Designing a minibinder against the ParE toxin from Isosphaeraceae

This site on the ParE toxin from Isosphaeraceae posed a problem of mixed chemistry. Its helices placed nonpolar side chains beside acidic ones, with strands along one edge, so a binder had to cover greasy surface while accommodating charges that are costly to take out of water. Every structure and binding effect described here came from computation, and none was measured.

Target sequence: MIGRYRLLPAADRDLDEQAGYLADNASLETALRYYDNAAASFATIAGMPGMGEHWESADLRLAGLRVWRIEGFEKHLIFYRHGDDGIDIVRVLHGARDIPSILESAAEE

Starting binder, 81 residues: MLSPEEIRVAHAKRILRLLLKYLKKIGDDDDSVDETEEILEKLIYEIKNSDDPDIFNADDELQALIAEIKEEIKRKKERMR

The starting binder met the target mainly through its first helix, from Ile7 to Lys25, helped by Met1 in the terminal loop and Ile39 on the second helix. Each design was made from, and compared with, the incumbent, meaning the best design so far. Substitutions always refer to the binder, and were carried forward only where stated.

M1W+H11I underperformed the starting design in silico. Binder Met1 had rested against target Arg6, while His11 had touched target Tyr35 and hydrogen-bonded to Asp36. Isoleucine cannot make that bond, but the complex could not be modelled reliably, and neither substitution could be singled out.

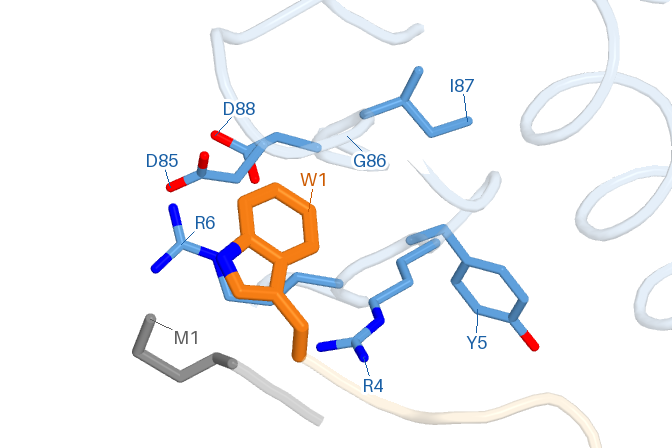
M1W is shown near target Arg4, Tyr5, Arg6 and Asp85, with the old side chain gray, the new one orange and target residues blue. Each close-up shows one of several predicted models, with close polar atoms joined by dashes; the text follows the consensus of the predictions, so the two can differ.

H11L alone came out behind in the prediction. Leucine kept the contact with target Tyr35 but gave up the hydrogen bond to Asp36, and binder Leu18 lost touch with target Ala31. This suggested that histidine's polar ring supplied something that nonpolar packing could not replace.

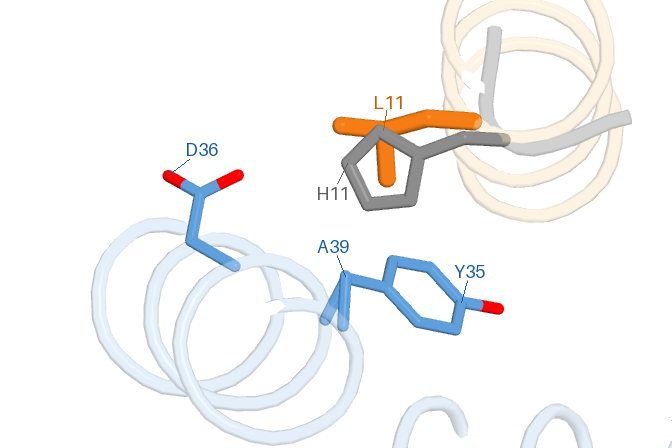
H11L is shown with target Tyr35, Asp36 and Ala39.

L2E+R14V was far inferior by the score. Binder Leu2 had only grazed target Arg4 and Tyr5, whereas Arg14 had formed a salt bridge with target Asp12 and lain against Tyr35. No dependable binding geometry emerged. Losing the long cationic side chain seemed the likelier cause, though it was not tested alone.

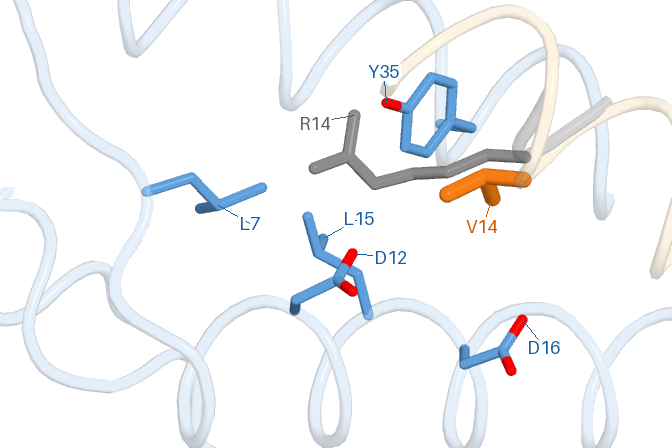
R14V is shown among target Leu7, Asp12, Leu15, Asp16 and Tyr35.

With R14F+L18P, the design fell far behind in the prediction. Besides the salt bridge to target Asp12, it removed a leucine nestled among target Leu28, Ala31, Leu32 and Tyr35. Proline lacks the backbone hydrogen that a helix uses and may have distorted the first helix, but there was no reliable complex to inspect.

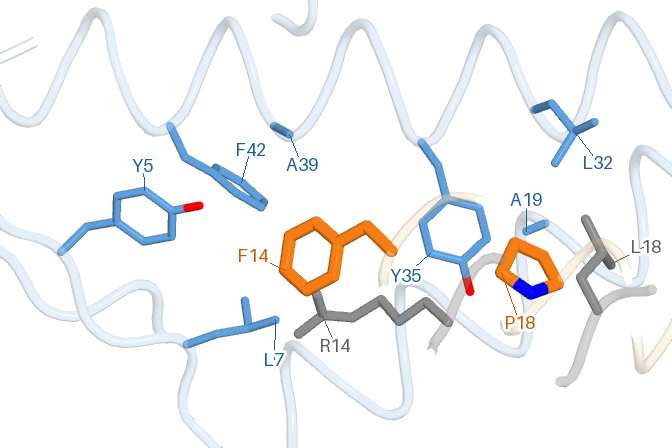
R14F+L18P is shown with target residues including Leu7, Ala19, Leu32 and Tyr35.

I7V+R14V underperformed by a wide margin in silico. It shortened binder Ile7, which had leaned on target Tyr5, and again left target Asp12 without its arginine partner. The binder could not be placed with confidence. Both designs containing R14V had fared similarly, which cast suspicion on their shared substitution.

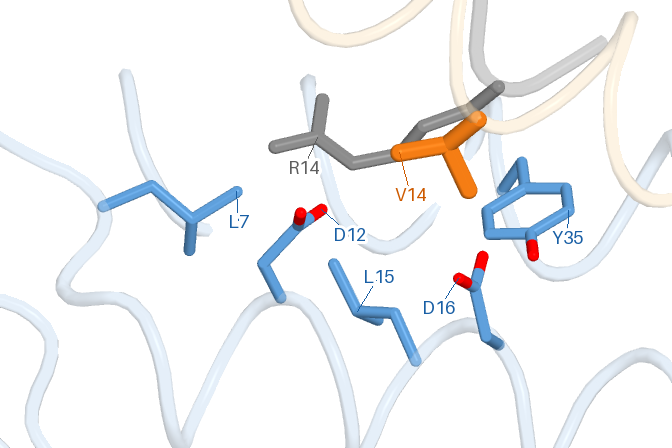
R14V appears beside target Asp12, Asp16 and Tyr35.

By the score, I15P was inferior to the incumbent. Binder Ile15 had covered target Leu32, and the proline met Tyr35 instead. Binder His11 lost target Tyr35, and binder Leu19 lost target Leu28. Losses one turn to either side were consistent with a disturbed helix.

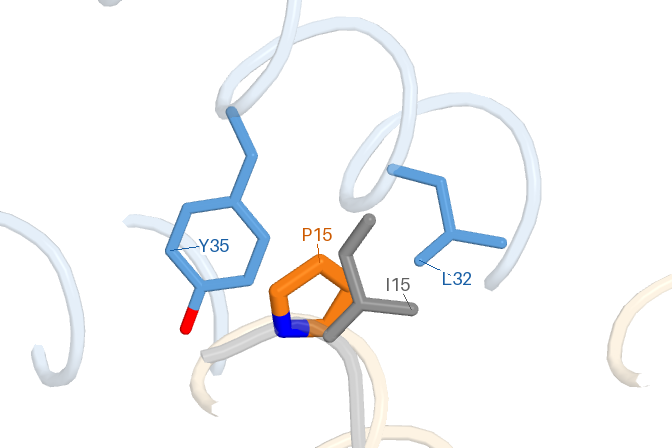
I15P is shown with target Leu32 and Tyr35.

M1Q+L19F+I39M came out about level in the prediction. Gln1 traded target Arg6 for Arg4 and Asp85, Phe19 added target Leu32 to Leu28, and Met39 kept target Leu28 while exchanging Leu32 for Glu29. Binder Arg14 also gained a salt bridge to target Asp16, and binder Thr36 reached target Leu28. The contacts did not explain why these additions brought no net benefit.

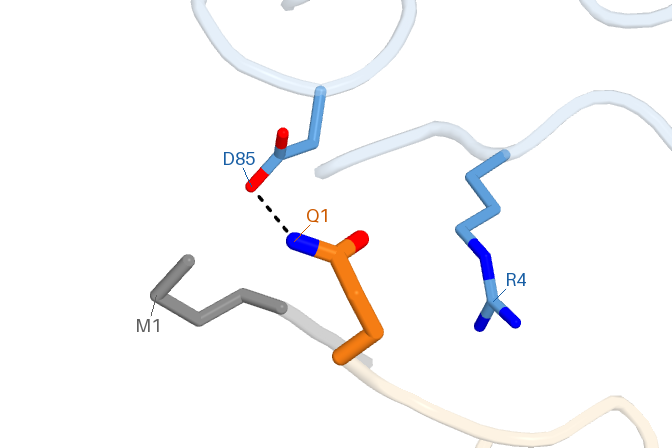
M1Q is shown near target Arg4 and Asp85, with the old binder laid onto the new pose.

I15H+L18N proved far inferior by the score. Both original side chains had touched target Leu32, and Leu18 had covered much of the surrounding nonpolar patch. Polar replacements would probably be costly to bury there, although no trustworthy arrangement of the two proteins was obtained.

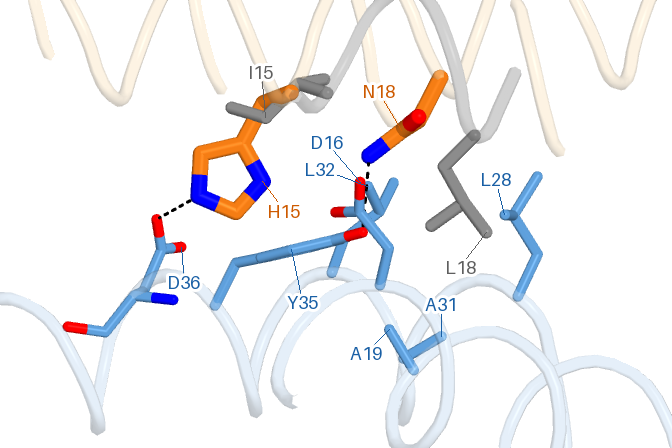
I15H+L18N is shown with target residues including Leu28, Ala31, Leu32 and Tyr35.

In silico, I7W+R14M+Y22F underperformed the incumbent. Trp7 hydrogen-bonded to target Tyr5 and reached Ala39, binder Leu2 gained a backbone hydrogen bond with target Tyr5, and Phe22 retained the tyrosine's contacts with target Ala23 and Leu28. Met14 lay against target Leu15 and Tyr35 but could not pair with Asp12. That loss plausibly outweighed the gains.

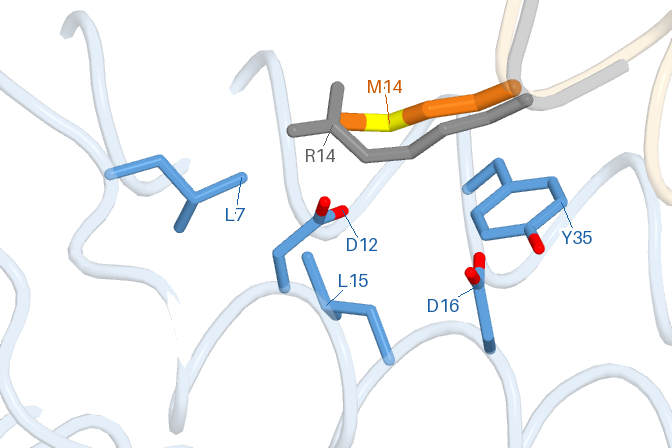
R14M is shown with target Leu7, Asp12, Leu15, Asp16 and Tyr35.

I7L+H11F finished behind in the prediction. Leu7 stayed on target Tyr5, while Phe11 left target Tyr35 and Asp36 for Leu7, Ala39 and Phe42. As with H11L, binder Leu18 lost target Ala31. New hydrophobic contacts apparently did not make up for the histidine's interactions.

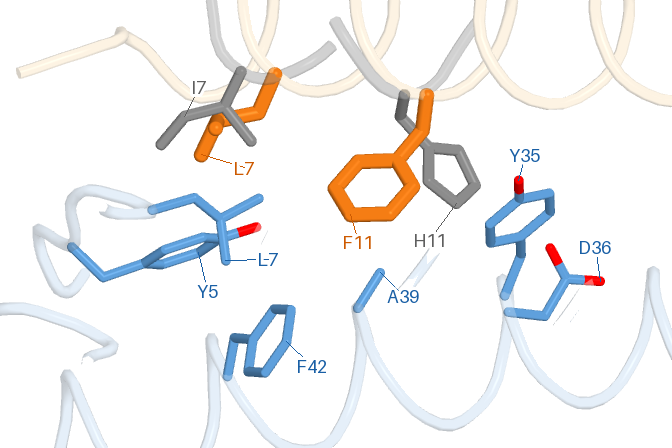
I7L+H11F is shown with target Tyr5, Leu7, Tyr35, Asp36, Ala39 and Phe42.

The score rated L18Y+Y22W inferior. Tyr18 reached target Gly20 and Ala23 but surrendered Ala31 and Leu32. Trp22 kept the same partners as its predecessor, and binder Ile15 gained target Tyr35. The new hydroxyl may have suited the nonpolar patch poorly, though the bulky tryptophan could also have contributed.

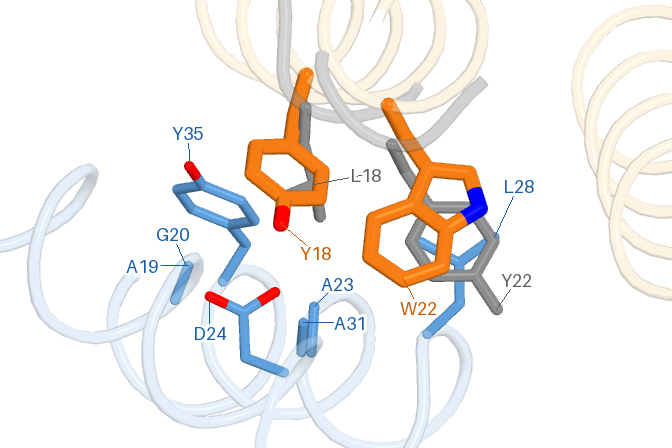
L18Y+Y22W is shown with target residues including Gly20, Ala23, Leu28 and Tyr35.

M1Q+Y22F roughly matched the incumbent in silico. Gln1 hydrogen-bonded to the backbone of target Arg6 and touched Asp85, while Phe22 still sat on target Ala23 and Leu28. The ring at binder position 22 thus appeared to matter more than its hydroxyl.

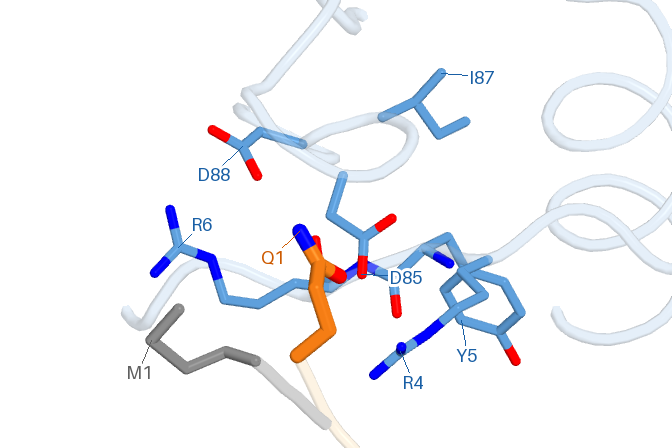
M1Q is shown with target residues including Arg4, Arg6 and Asp85.

The prediction put M1Q+L18Y+K25H behind the incumbent. Gln1 lay against target Arg4 and Asp85. Tyr18 reached target Ala19 and Gly20 but again left Ala31 and Leu32, and His25 made no lasting contact where lysine had formed a salt bridge with target Asp24. Either loss could have been responsible, despite new contacts from binder His11, Ile15 and Leu19 to target Ala39, Tyr35 and Leu32, respectively.

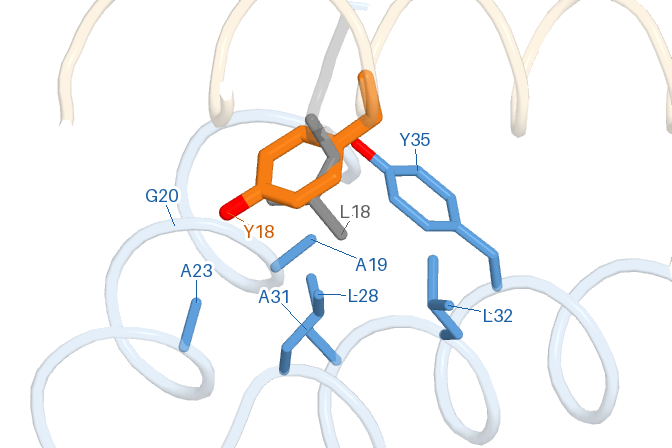
L18Y is shown with target residues including Ala19, Gly20, Ala31 and Leu32.

L18F outperformed the starting design in silico and became the incumbent. Phenylalanine kept target Leu28, Ala31, Leu32 and Tyr35 while extending to Ala19, Gly20 and Ala23. Binder His11 also gained target Ala39, and binder Ile15 gained target Tyr35. The small alanines and glycine seemingly left room that leucine had not filled. Tyrosine had reached that area only while giving up other contacts, so a ring without a hydroxyl appeared the better fit.

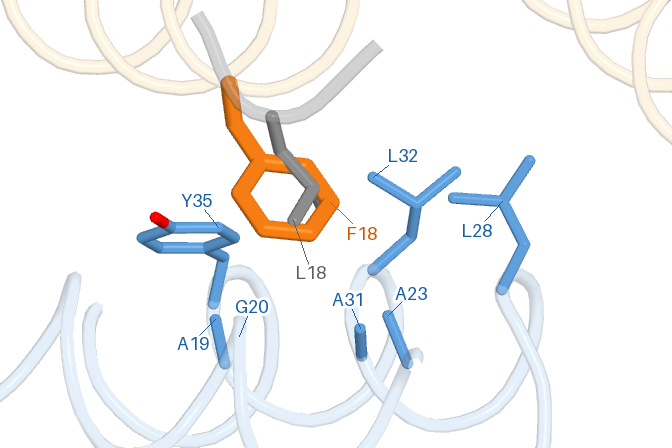
L18F is shown among target Ala19, Gly20, Ala23, Leu28, Ala31, Leu32 and Tyr35.

Y22V+T36D was inferior to this incumbent by the score. Val22 lost target Ala23 and only brushed Leu28, while binder position 36, on the second helix, remained at the fringe of target Leu28. Removing the ring was the more evident cost, although an added carboxylate near an acidic target may also have hurt.

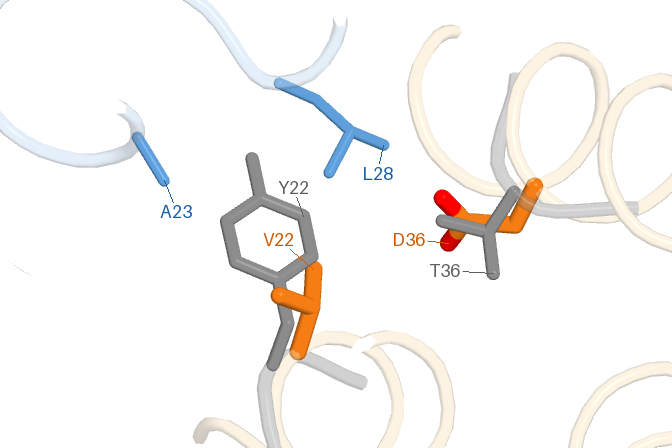
Y22V+T36D is shown with target Ala23 and Leu28.

I15K+E38R came out ahead in the prediction, and both substitutions joined L18F in the incumbent. Lys15 preserved the packing against target Leu32 and Tyr35 and added a salt bridge to Asp36. Lysine can lay its hydrocarbon stem across nonpolar surface and still deliver a charge at the edge. Binder Arg38 had no persistent target contact, like the glutamate before it, so I15K was the likelier contributor, though it was not isolated.

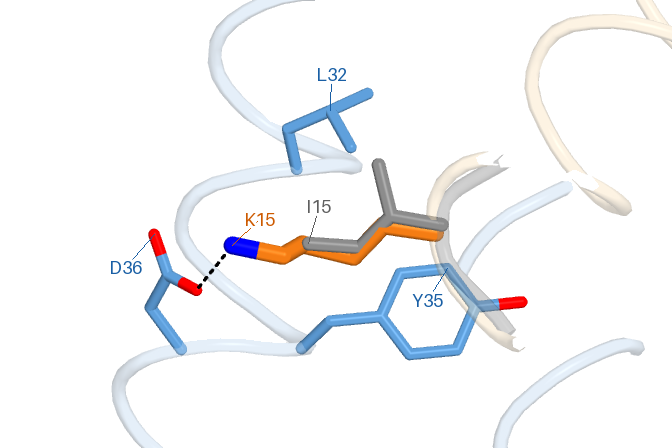
I15K is shown with target Leu32, Tyr35 and Asp36.

E7-bearing I7E+I39V+I47Y was superior by the score, and all three substitutions were carried forward. Glu7 stayed against target Tyr5 and added a hydrogen bond to it. Val39 touched target Leu28 and Leu32, where the incumbent's isoleucine had reached only Leu28. Binder position 47 made no stable target contact before or after. Binder Lys15 now also packed against target Asp36, while binder Phe18 lost target Leu28. The gain could not be assigned to any one substitution.

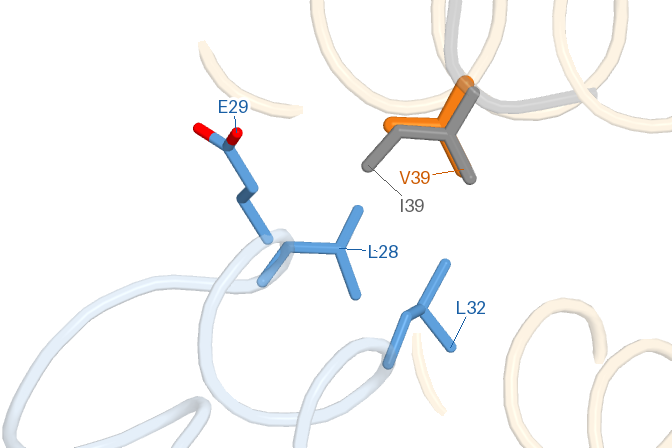
I39V is shown with target Leu28, Glu29 and Leu32.

M1F performed on a par with the incumbent in silico and was not retained. By this stage binder Met1 lay across target Arg4, Tyr5, Arg6, Asp85 and Gly86. Phenylalanine kept these and added target Ile87. Together with the two level designs containing glutamine, this suggested a fairly tolerant terminus.

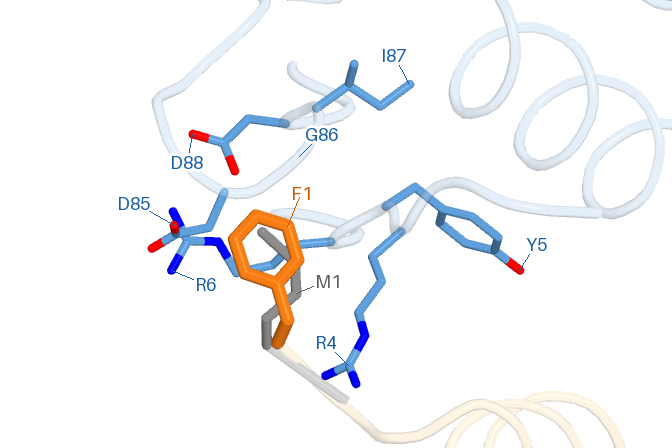
M1F is shown with target Arg4 to Arg6 and Asp85 to Asp88.

R14L+K15R came out far behind in the prediction. Leu14 lost the salt bridge to target Asp12 and only skimmed Tyr5, Leu7, Tyr35 and Ala39. Arg15 kept target Leu32 and the bridge to Asp36 but left Tyr35, and binder Met1 slipped off target Arg4, Tyr5 and Arg6. Binder Lys21 picked up target Asp12, and binder Phe18 and Leu19 gained target Leu28 and Leu32, respectively. A charge supplied from elsewhere apparently could not stand in for Arg14, though K15R may have shared the blame.

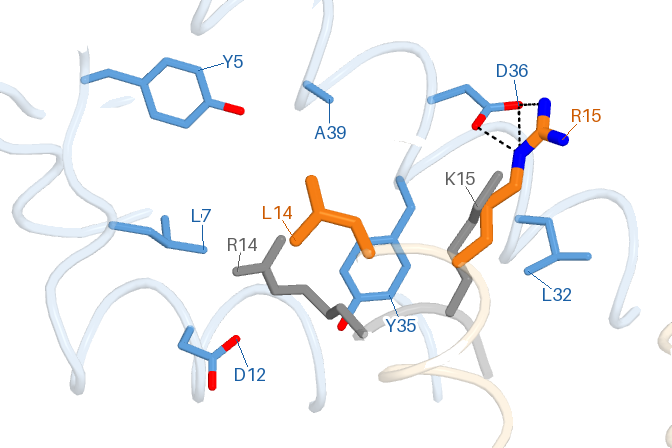
R14L+K15R is shown with target residues including Asp12, Leu32, Tyr35 and Asp36.

The best design overall carried I7E+I15K+L18F+E38R+I39V+I47Y. It far outperformed the starting binder in silico, and its interface was modelled with confidence.

Final sequence: MLSPEEERVAHAKRKLRFLLKYLKKIGDDDDSVDETERVLEKLIYEYKNSDDPDIFNADDELQALIAEIKEEIKRKKERMR

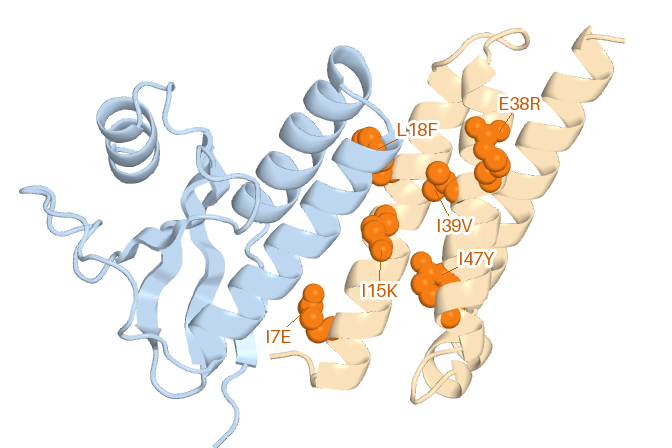
The whole final complex is shown with the target pale blue, the binder pale orange and side chains that differ from the start as orange spheres.

For this target, the predictions favored a first helix with a nonpolar centre flanked by partners for the target's aspartates. At the centre, binder position 18 did best with phenylalanine, spanning target Ala19, Gly20, Ala23, Ala31, Leu32 and Tyr35. An aromatic ring at binder position 22 and nonpolar side chains at 19 and 39 covered the area around target Leu28. Around this core, the favored pairings were binder Arg14 with target Asp12, binder His11 and Lys15 with target Asp36, and binder Lys25 with target Asp24. Glutamate at binder position 7 offered a hydrogen bond to target Tyr5, and position 1 allowed some variety.

The predictions argued against proline in the first helix, nonpolar replacements for binder His11, polar groups at position 18 and a small side chain at position 22, although several of these were seen only in combination. Replacing binder Arg14 was the most repeated warning: it was never tested alone, but every design that lacked it came out behind, usually far behind.